# Designing a nanobody against Defence against restriction A C-terminal domain-containing protein

The target is Defence against restriction A C-terminal domain-containing protein: MIFVPLLHYFKCKNQYSGSEDGMRYLLSPGKRSVPDPDGGEGAQKEEAILTVDIWPDPWALDRTDPALRRKMVFPLTDEGRAAAAEYLSSAYSTDLALWKQRPSILDCEPWSPPPKGEDAESGESK

The starting nanobody, numbered sequentially along its chain, is: QVQLQESGGGLVQAGGSLRLSCAASGTEYQFYLMGWYRQAPGKERELVAGITVVGRTNYADSVKGRFTISRDNAKNTVYLQMNSLKPEDTAVYYCAVGYGVGSFRPGEFDYWGQGTQVTVSS

A model of the two together, with the target as the first chain:
Amino acid sequence: MIFVPLLHYFKCKNQYSGSEDGMRYLLSPGKRSVPDPDGGEGAQKEEAILTVDIWPDPWALDRTDPALRRKMVFPLTDEGRAAAAEYLSSAYSTDLALWKQRPSILDCEPWSPPPKGEDAESGESK
Amino acid sequence: QVQLQESGGGLVQAGGSLRLSCAASGTEYQFYLMGWYRQAPGKERELVAGITVVGRTNYADSVKGRFTISRDNAKNTVYLQMNSLKPEDTAVYYCAVGYGVGSFRPGEFDYWGQGTQVTVSS
């Protein structure tokens, strides 16, 4: 069962992490700037948002190939929370083969960002 | 900054087909809503088709059965397959994307393309 906390949990600035049978997810409250139609050309206002990250086991988000990560933004409202829950359930059921694929640690490595130029050759015995 | 690149418009004979594409760049986030609007000369801009991130669709009555909206979430791209085109389909077609979760009203879309012309000759 995919659990999504009630809106108040996120309004208290809490994150929630969970998993569903190989699908890992992270729910984070935040804000984004959007155009303000009442403020004239170029005006911006802040909207409270709920961000959702999804990625497959077995690695942490920042150690998972970016091509396997999914990121979504929802309004931080009851409707947005409901849409996030719908999205998580849909992502799980749509891509079961991906989530239930359990690569052996012997057959895969965690993802790393590309090395910076000055450090590319310094891997000899650290 | 989010940028939308539309493609696939052009001139086609009545009964023909076109496929519009719109790719979003400048963000790591996928959009809950993607859609296509159109505006013919002298007319109001109208929704043609919309699609949510979970695949729920909404079509204008005038295009049902002829047009199909789809999206590729990994590529942040929305498509409109337009079949059995009629001269009344002639318009500028605008891609729209957003994070709104209510309906396919214009206010639920945060970003709009510059438009691509579709002209259907009789």

All structures and effects described here are computational predictions for the binding interface, not measurements.

## Design 1: Phe31Gln

What happens when Phe31, in the binder's CDR1 loop, becomes glutamine? Predicted affinity decreases sharply against the baseline, the best design so far, which is here the starting nanobody. Phe31 only grazes target Met72, yet with glutamine the binder has no reliable modelled position. Such slight contact does not explain the loss, though the ring may help shape the loop.

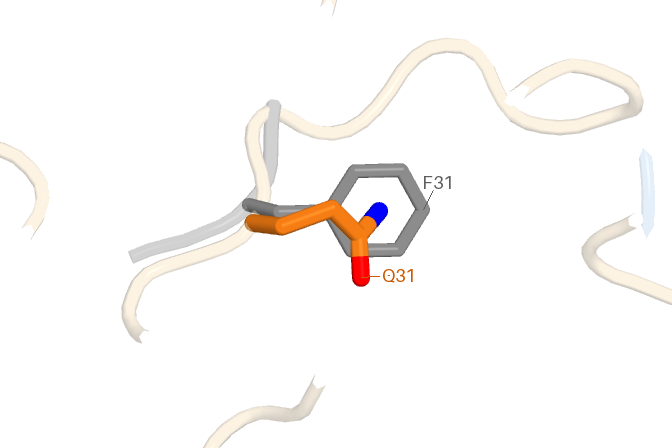
Phe31Gln, with no target residue near enough to draw; close-ups show old side chains in gray, new ones in orange and target residues in blue. In every panel, a dashed line is a polar contact in that particular model; the description keeps to bonds found in a majority of the models.

## Design 2: Phe31Asn and Val53Ile

How does asparagine at position 31 fare alongside Val53Ile in CDR2? The pair is predicted to be very harmful. In the baseline, Phe31 brushes target Met72, while Val53 rests against target Met72 and Tyr87. The variant cannot be placed with confidence. Losing the ring may be enough, as in design 1, so the effect of isoleucine is unknown.

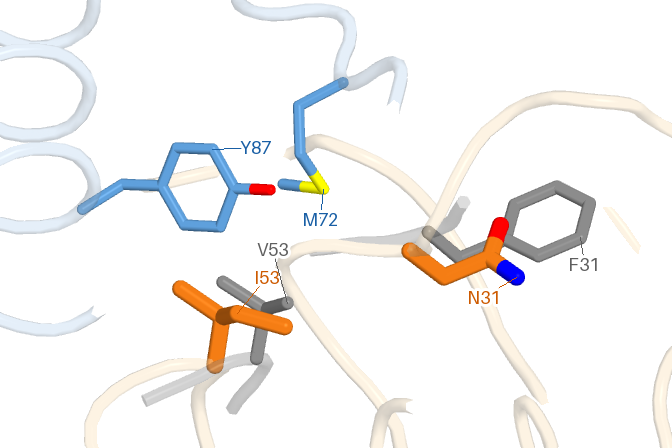
Phe31Asn and Val53Ile with target Met72 and Tyr87.

## Design 3: Tyr32Phe and Arg56Tyr

What if CDR1 takes Tyr32Phe and CDR2 takes Arg56Tyr? Predicted affinity decreases greatly. Phenylalanine keeps the packing against target Met72, Phe74 and Ala83, but lacks the hydroxyl that hydrogen bonds to target Glu86. Binder Arg56 forms a salt bridge with that same glutamate, whereas Tyr56 finds no lasting partner. Leaving Glu86 without either interaction is a plausible cause.

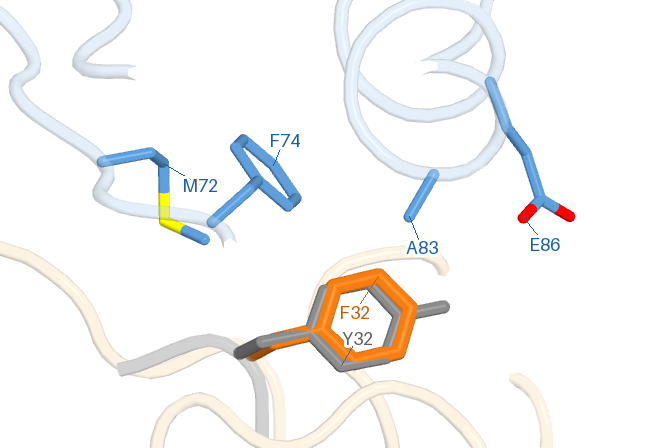
Tyr32Phe with target Met72, Phe74, Ala83 and Glu86.

## Design 4: Phe31Arg and Arg56Ile

What comes of adding a positive charge through Phe31Arg while removing one through Arg56Ile? This combination is predicted to be strongly harmful. The binder gives up the ring near target Met72 and the charge that pairs with target Glu86, and no dependable complex emerges. Either substitution could contribute.

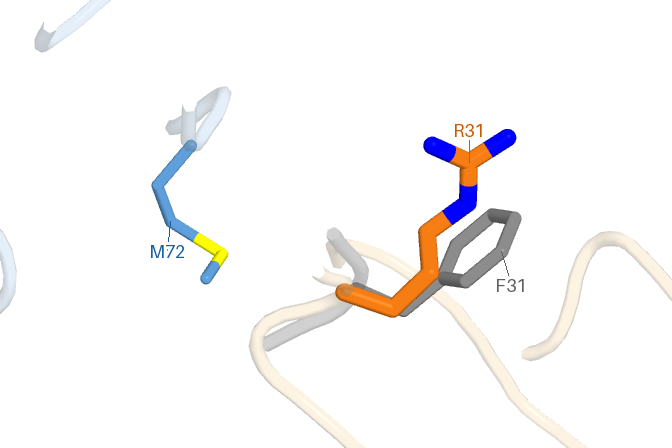
Phe31Arg beside target Met72.

## Design 5: Arg56Phe

What does Arg56Phe do by itself? Predicted affinity decreases. The salt bridge to target Glu86 disappears, and the phenyl ring makes no stable contact in its place. Binder Gln30 gains a hydrogen bond to target Tyr87, which apparently does not compensate. A bulky nonpolar side chain seems a poor neighbor for this acidic spot.

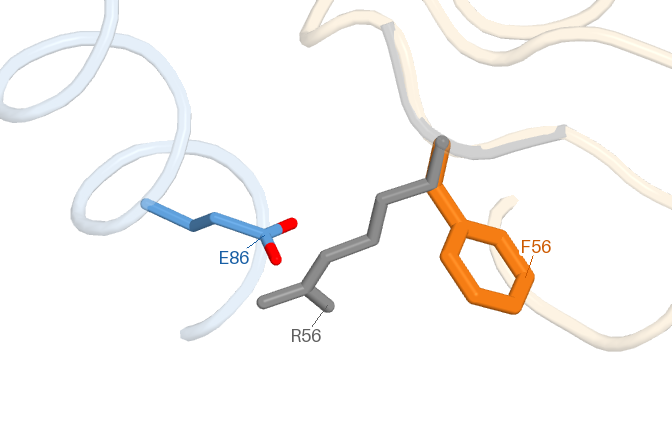
Arg56Phe beside target Glu86.

## Design 6: Tyr29Gln

How does CDR1 respond to Tyr29Gln? The substitution is predicted to be harmful. Tyrosine lies across target Lys71, Met72 and Val73, while glutamine reaches only Lys71. Binder Glu28 also stops packing against that lysine, although binder Gln30 gains a hydrogen bond to target Tyr87. A broad ring probably covers this target strand better than a flexible amide.

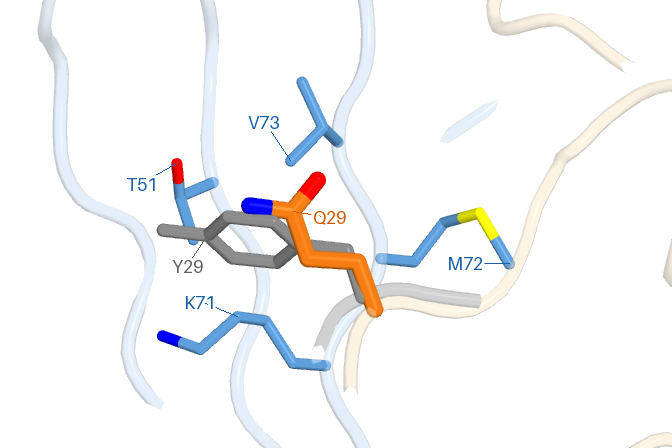
Tyr29Gln with target Thr51, Lys71, Met72 and Val73.

## Design 7: Tyr29Phe and Tyr32Phe

What if binder Tyr29 and Tyr32 both become phenylalanine? There is a large decrease in predicted affinity. The rings remain, but no convincing bound arrangement is found. Removing the Tyr32 hydroxyl rules out its hydrogen bond to target Glu86, as in design 3. The Tyr29 hydroxyl could matter too, and this pair cannot separate them.

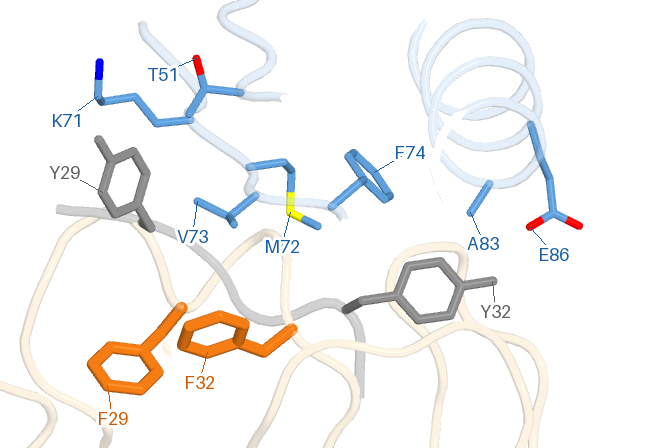
Tyr29Phe and Tyr32Phe overlaid on the baseline pose, with target residues including Lys71, Met72, Val73, Phe74 and Glu86.

## Design 8: Arg56Lys and Val101Gln

What follows from pairing Arg56Lys with Val101Gln in CDR3? Together they are predicted to be very harmful. Lysine preserves the salt bridge to target Glu86. Valine sits against target Pro75, Glu79 and Ala83, whereas glutamine leaves the helix residues and touches Phe74 and Pro75.

Elsewhere, binder Tyr32 loses target Ala83 and binder Asp110 loses its salt bridge to target Arg32, while binder Gln30 gains a hydrogen bond to target Tyr87. The longer, polar residue at 101 is the likelier cause, though it is not tested alone.

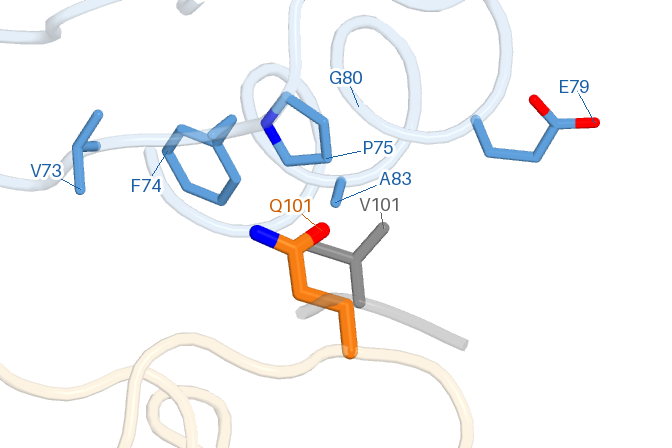
Val101Gln with target Val73, Phe74, Pro75, Glu79, Gly80 and Ala83.

## Design 9: Arg56Ala and Tyr99His

How does Arg56Ala combine with Tyr99His in CDR3? The pair is predicted to be harmless, with about the same result as the baseline, and is not kept. Alanine gives up the salt bridge to target Glu86. Histidine loses tyrosine's packing against target Arg32 but stays against target Val73 and hydrogen bonds to its backbone. Binder Gln30 also bonds to target Tyr87, so the gains may offset the losses.

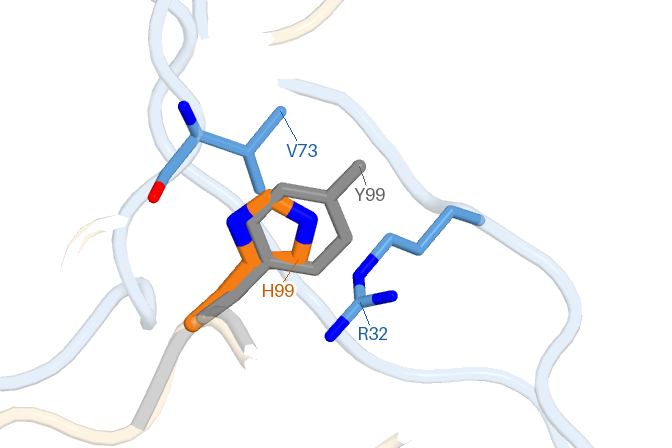
Tyr99His with target Arg32 and Val73.

## Design 10: Gln30Arg and Arg56Tyr

What happens with Gln30Arg in CDR1 plus Arg56Tyr? Predicted affinity decreases steeply. In the baseline, Gln30 leans on target Met72 and shares a backbone hydrogen bond with target Lys71. The variant's placement is uncertain. Arginine at 30 may be repelled by nearby target Arg70, while Tyr56 cannot form the salt bridge to target Glu86.

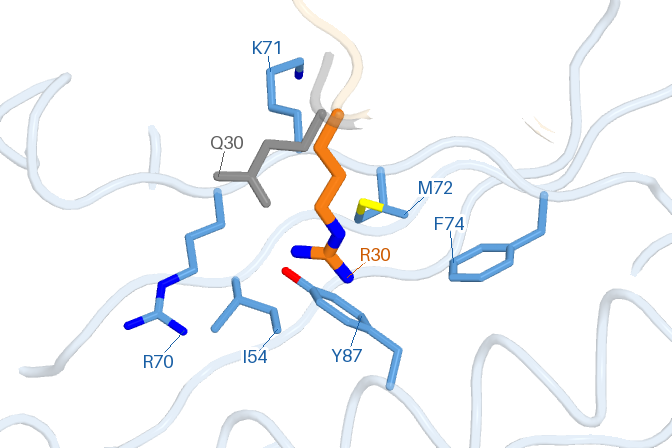
Gln30Arg overlaid on the baseline pose, with target residues including Arg70, Lys71, Met72 and Tyr87.

## Design 11: Gln30Glu and Tyr99Trp

What happens with Gln30Glu plus Tyr99Trp? Predicted affinity increases, and both substitutions enter the baseline. Glu30 keeps the backbone bond to target Lys71 and the packing against Met72. It adds a salt bridge to target Arg70 and a hydrogen bond to target Tyr87, and packs against both.

Trp99 covers target Arg32 and Val73 as tyrosine does, while binder Tyr32 loses contact with target Met72. The new charge pairing is an appealing explanation, but the larger ring at 99 may share the credit.

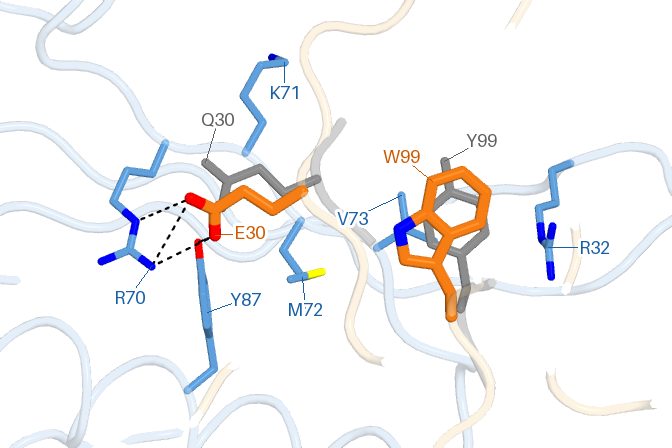
Gln30Glu and Tyr99Trp with target Arg32, Arg70, Lys71, Met72, Val73 and Tyr87.

## Design 12: Tyr32Ile

What does Tyr32Ile do to this new baseline? It is predicted to be highly harmful. Tyrosine fits against target Phe74 and Ala83 and hydrogen bonds to Glu86, whereas the isoleucine variant yields no trustworthy complex. A shorter, branched side chain with no hydroxyl probably cannot bridge the target's strand and helix in the same way.

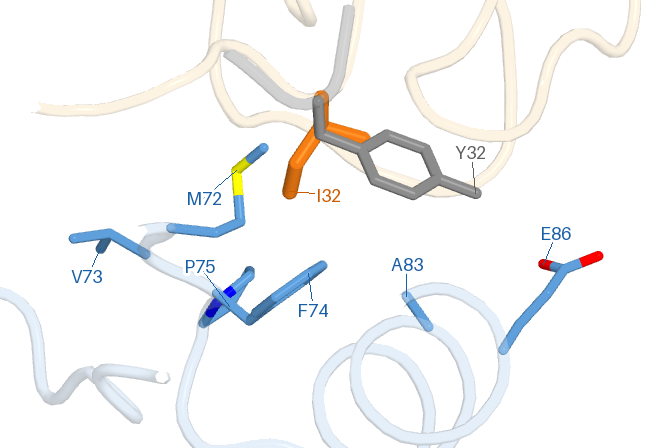
Tyr32Ile with target residues including Met72, Phe74, Ala83 and Glu86.

## Design 13: Glu30Tyr and Val53Ile

How do Glu30Tyr and Val53Ile fare together? Predicted affinity decreases by a wide margin. Both original residues touch target Met72 and Tyr87, and the variant has no well-defined binding position. Tyrosine removes the charge that pairs with target Arg70, and enlarging both side chains may crowd their shared patch.

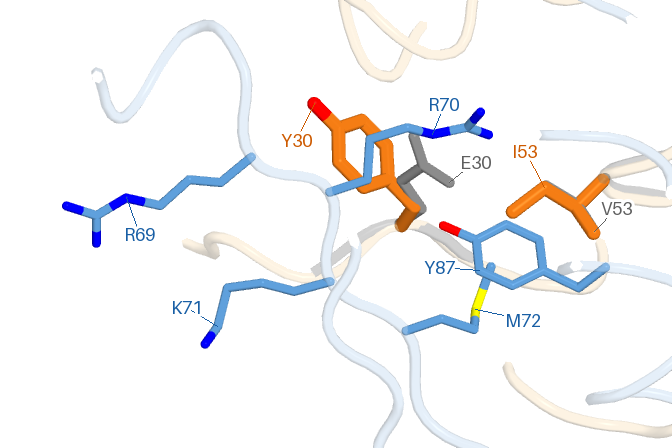
Glu30Tyr and Val53Ile overlaid on the baseline pose, with target Arg69, Arg70, Lys71, Met72 and Tyr87.

## Design 14: Arg56Ile and Asp110Tyr

What if Arg56Ile accompanies Asp110Tyr in CDR3? The combination is predicted to be harmful. The salt bridges to target Glu86 and Arg32 both vanish. Ile56 only skims Glu86, while Tyr110 settles against target Val34 and Glu47, hydrogen bonding to the latter.

Binder Trp99 gains target Val34 and Phe74, and binder Tyr29 trades target Met72 for Arg32. Hydrogen bonds from binder Glu30 to target Tyr87 and from binder Tyr32 to target Glu86 are lost. The extra packing apparently does not repay the lost polar interactions.

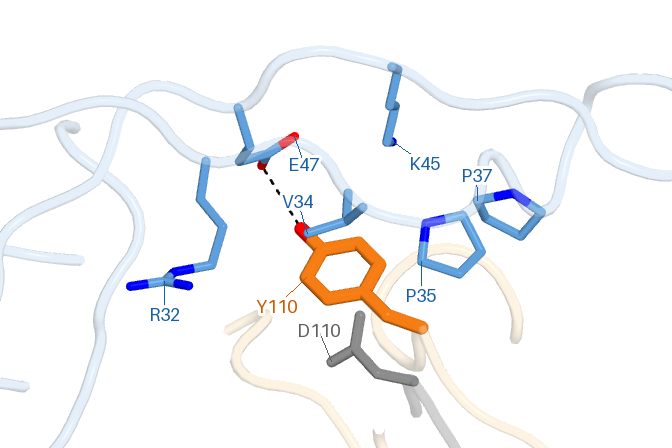
Asp110Tyr with target residues including Arg32, Val34 and Glu47.

## Design 15: Glu28Asp and Tyr29Leu

What results from the neighboring CDR1 substitutions Glu28Asp and Tyr29Leu? Predicted affinity decreases sharply. In the baseline, Glu28 rests against target Lys71, without the salt bridge it has in the starting design, and Tyr29 spans target Lys71 to Val73. The variant cannot be positioned reliably. Losing the aromatic ring is a plausible cause, in keeping with design 6.

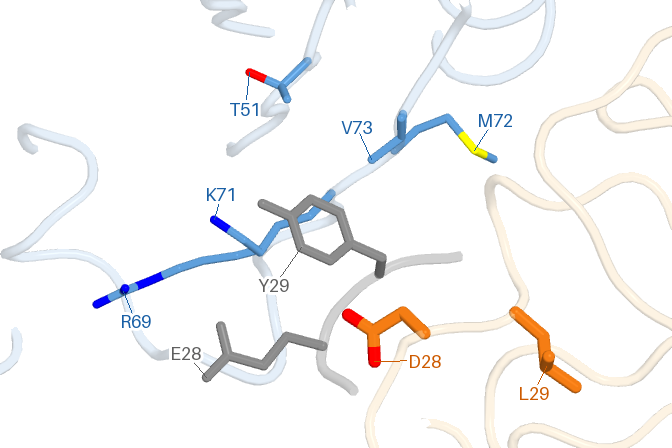
Glu28Asp and Tyr29Leu overlaid on the baseline pose, with target Thr51, Arg69, Lys71, Met72 and Val73.

## Design 16: Glu28Asp

What does Glu28Asp do by itself? It is predicted to be very helpful and joins the baseline. Aspartate keeps the negative charge on a shorter side chain, and packing against target Lys71 dwindles to a faint touch. The contacts do not explain the gain. The result does suggest that the loss in design 15 comes from Tyr29Leu, alone or in combination.

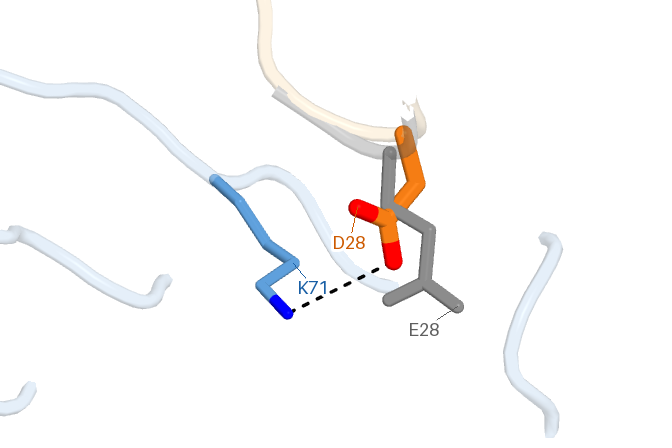
Glu28Asp beside target Lys71.

## Design 17: Glu30Asp

How does the same shortening play out as Glu30Asp? It is predicted to be very harmful, so the baseline stands. Aspartate retains only the packing against target Met72. It loses the salt bridge to target Arg70, the backbone bond to Lys71 and all contact with Tyr87, and binder Tyr29 slips off Met72. Since the charge is unchanged, glutamate's reach appears to matter here.

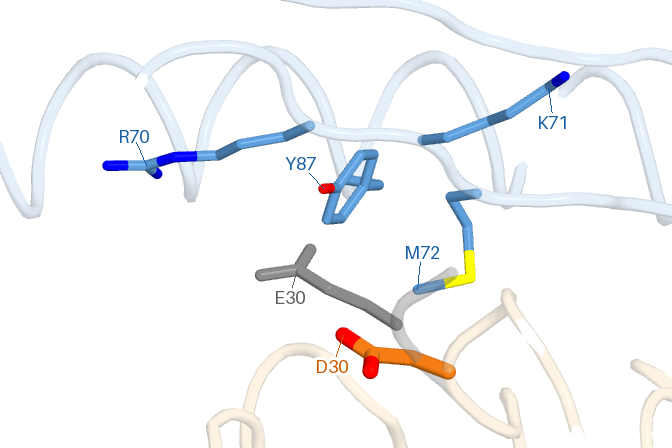
Glu30Asp with target Arg70, Lys71, Met72 and Tyr87.

## The design with Glu28Asp, Gln30Glu and Tyr99Trp

Design 16 is the best overall, with a large increase in predicted affinity over the start and a confidently modelled interface.

Its sequence is: QVQLQESGGGLVQAGGSLRLSCAASGTDYEFYLMGWYRQAPGKERELVAGITVVGRTNYADSVKGRFTISRDNAKNTVYLQMNSLKPEDTAVYYCAVGWGVGSFRPGEFDYWGQGTQVTVSS

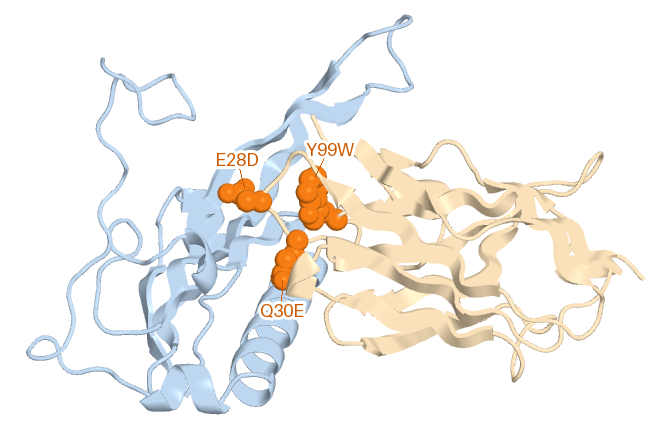
The whole final complex, with the target in pale blue, the binder in pale orange and the Glu28Asp, Gln30Glu and Tyr99Trp side chains as orange spheres.

## What this target wants from a binder

The predictions favor a CDR1 that lies along the target strand from Arg70 to Phe74 and reaches the adjacent helix. Binder position 29 suits tyrosine, whose ring covers the strand. Position 30 suits glutamate, long enough to meet target Arg70 and Tyr87, and position 32 suits tyrosine, with a ring for packing and a hydroxyl for target Glu86. Aspartate at 28 and phenylalanine at 31 are also favored, despite little direct contact.

In CDR2, Val53 packs against target Met72 and Tyr87, and Val54 against target Glu86 and Ser90. Binder Arg56 pairs with Glu86, although alanine is tolerated there alongside Tyr99His. In CDR3, the favored design has an aromatic residue at 99 over target Arg32 and Val73, a compact valine at 101 between target Pro75 and the helix, and aspartate at 110 opposite target Arg32. Evidence for positions 53, 99, 101 and 110 comes only from paired substitutions, and position 54 is never varied.

The predictions argue against replacing the CDR1 aromatic rings, shortening Glu30 or removing its negative charge, and trading salt bridges for bulky uncharged side chains. They also favor matching length to each site as carefully as charge, since the same glutamate-to-aspartate change is predicted to help greatly at binder position 28 and harm greatly at 30.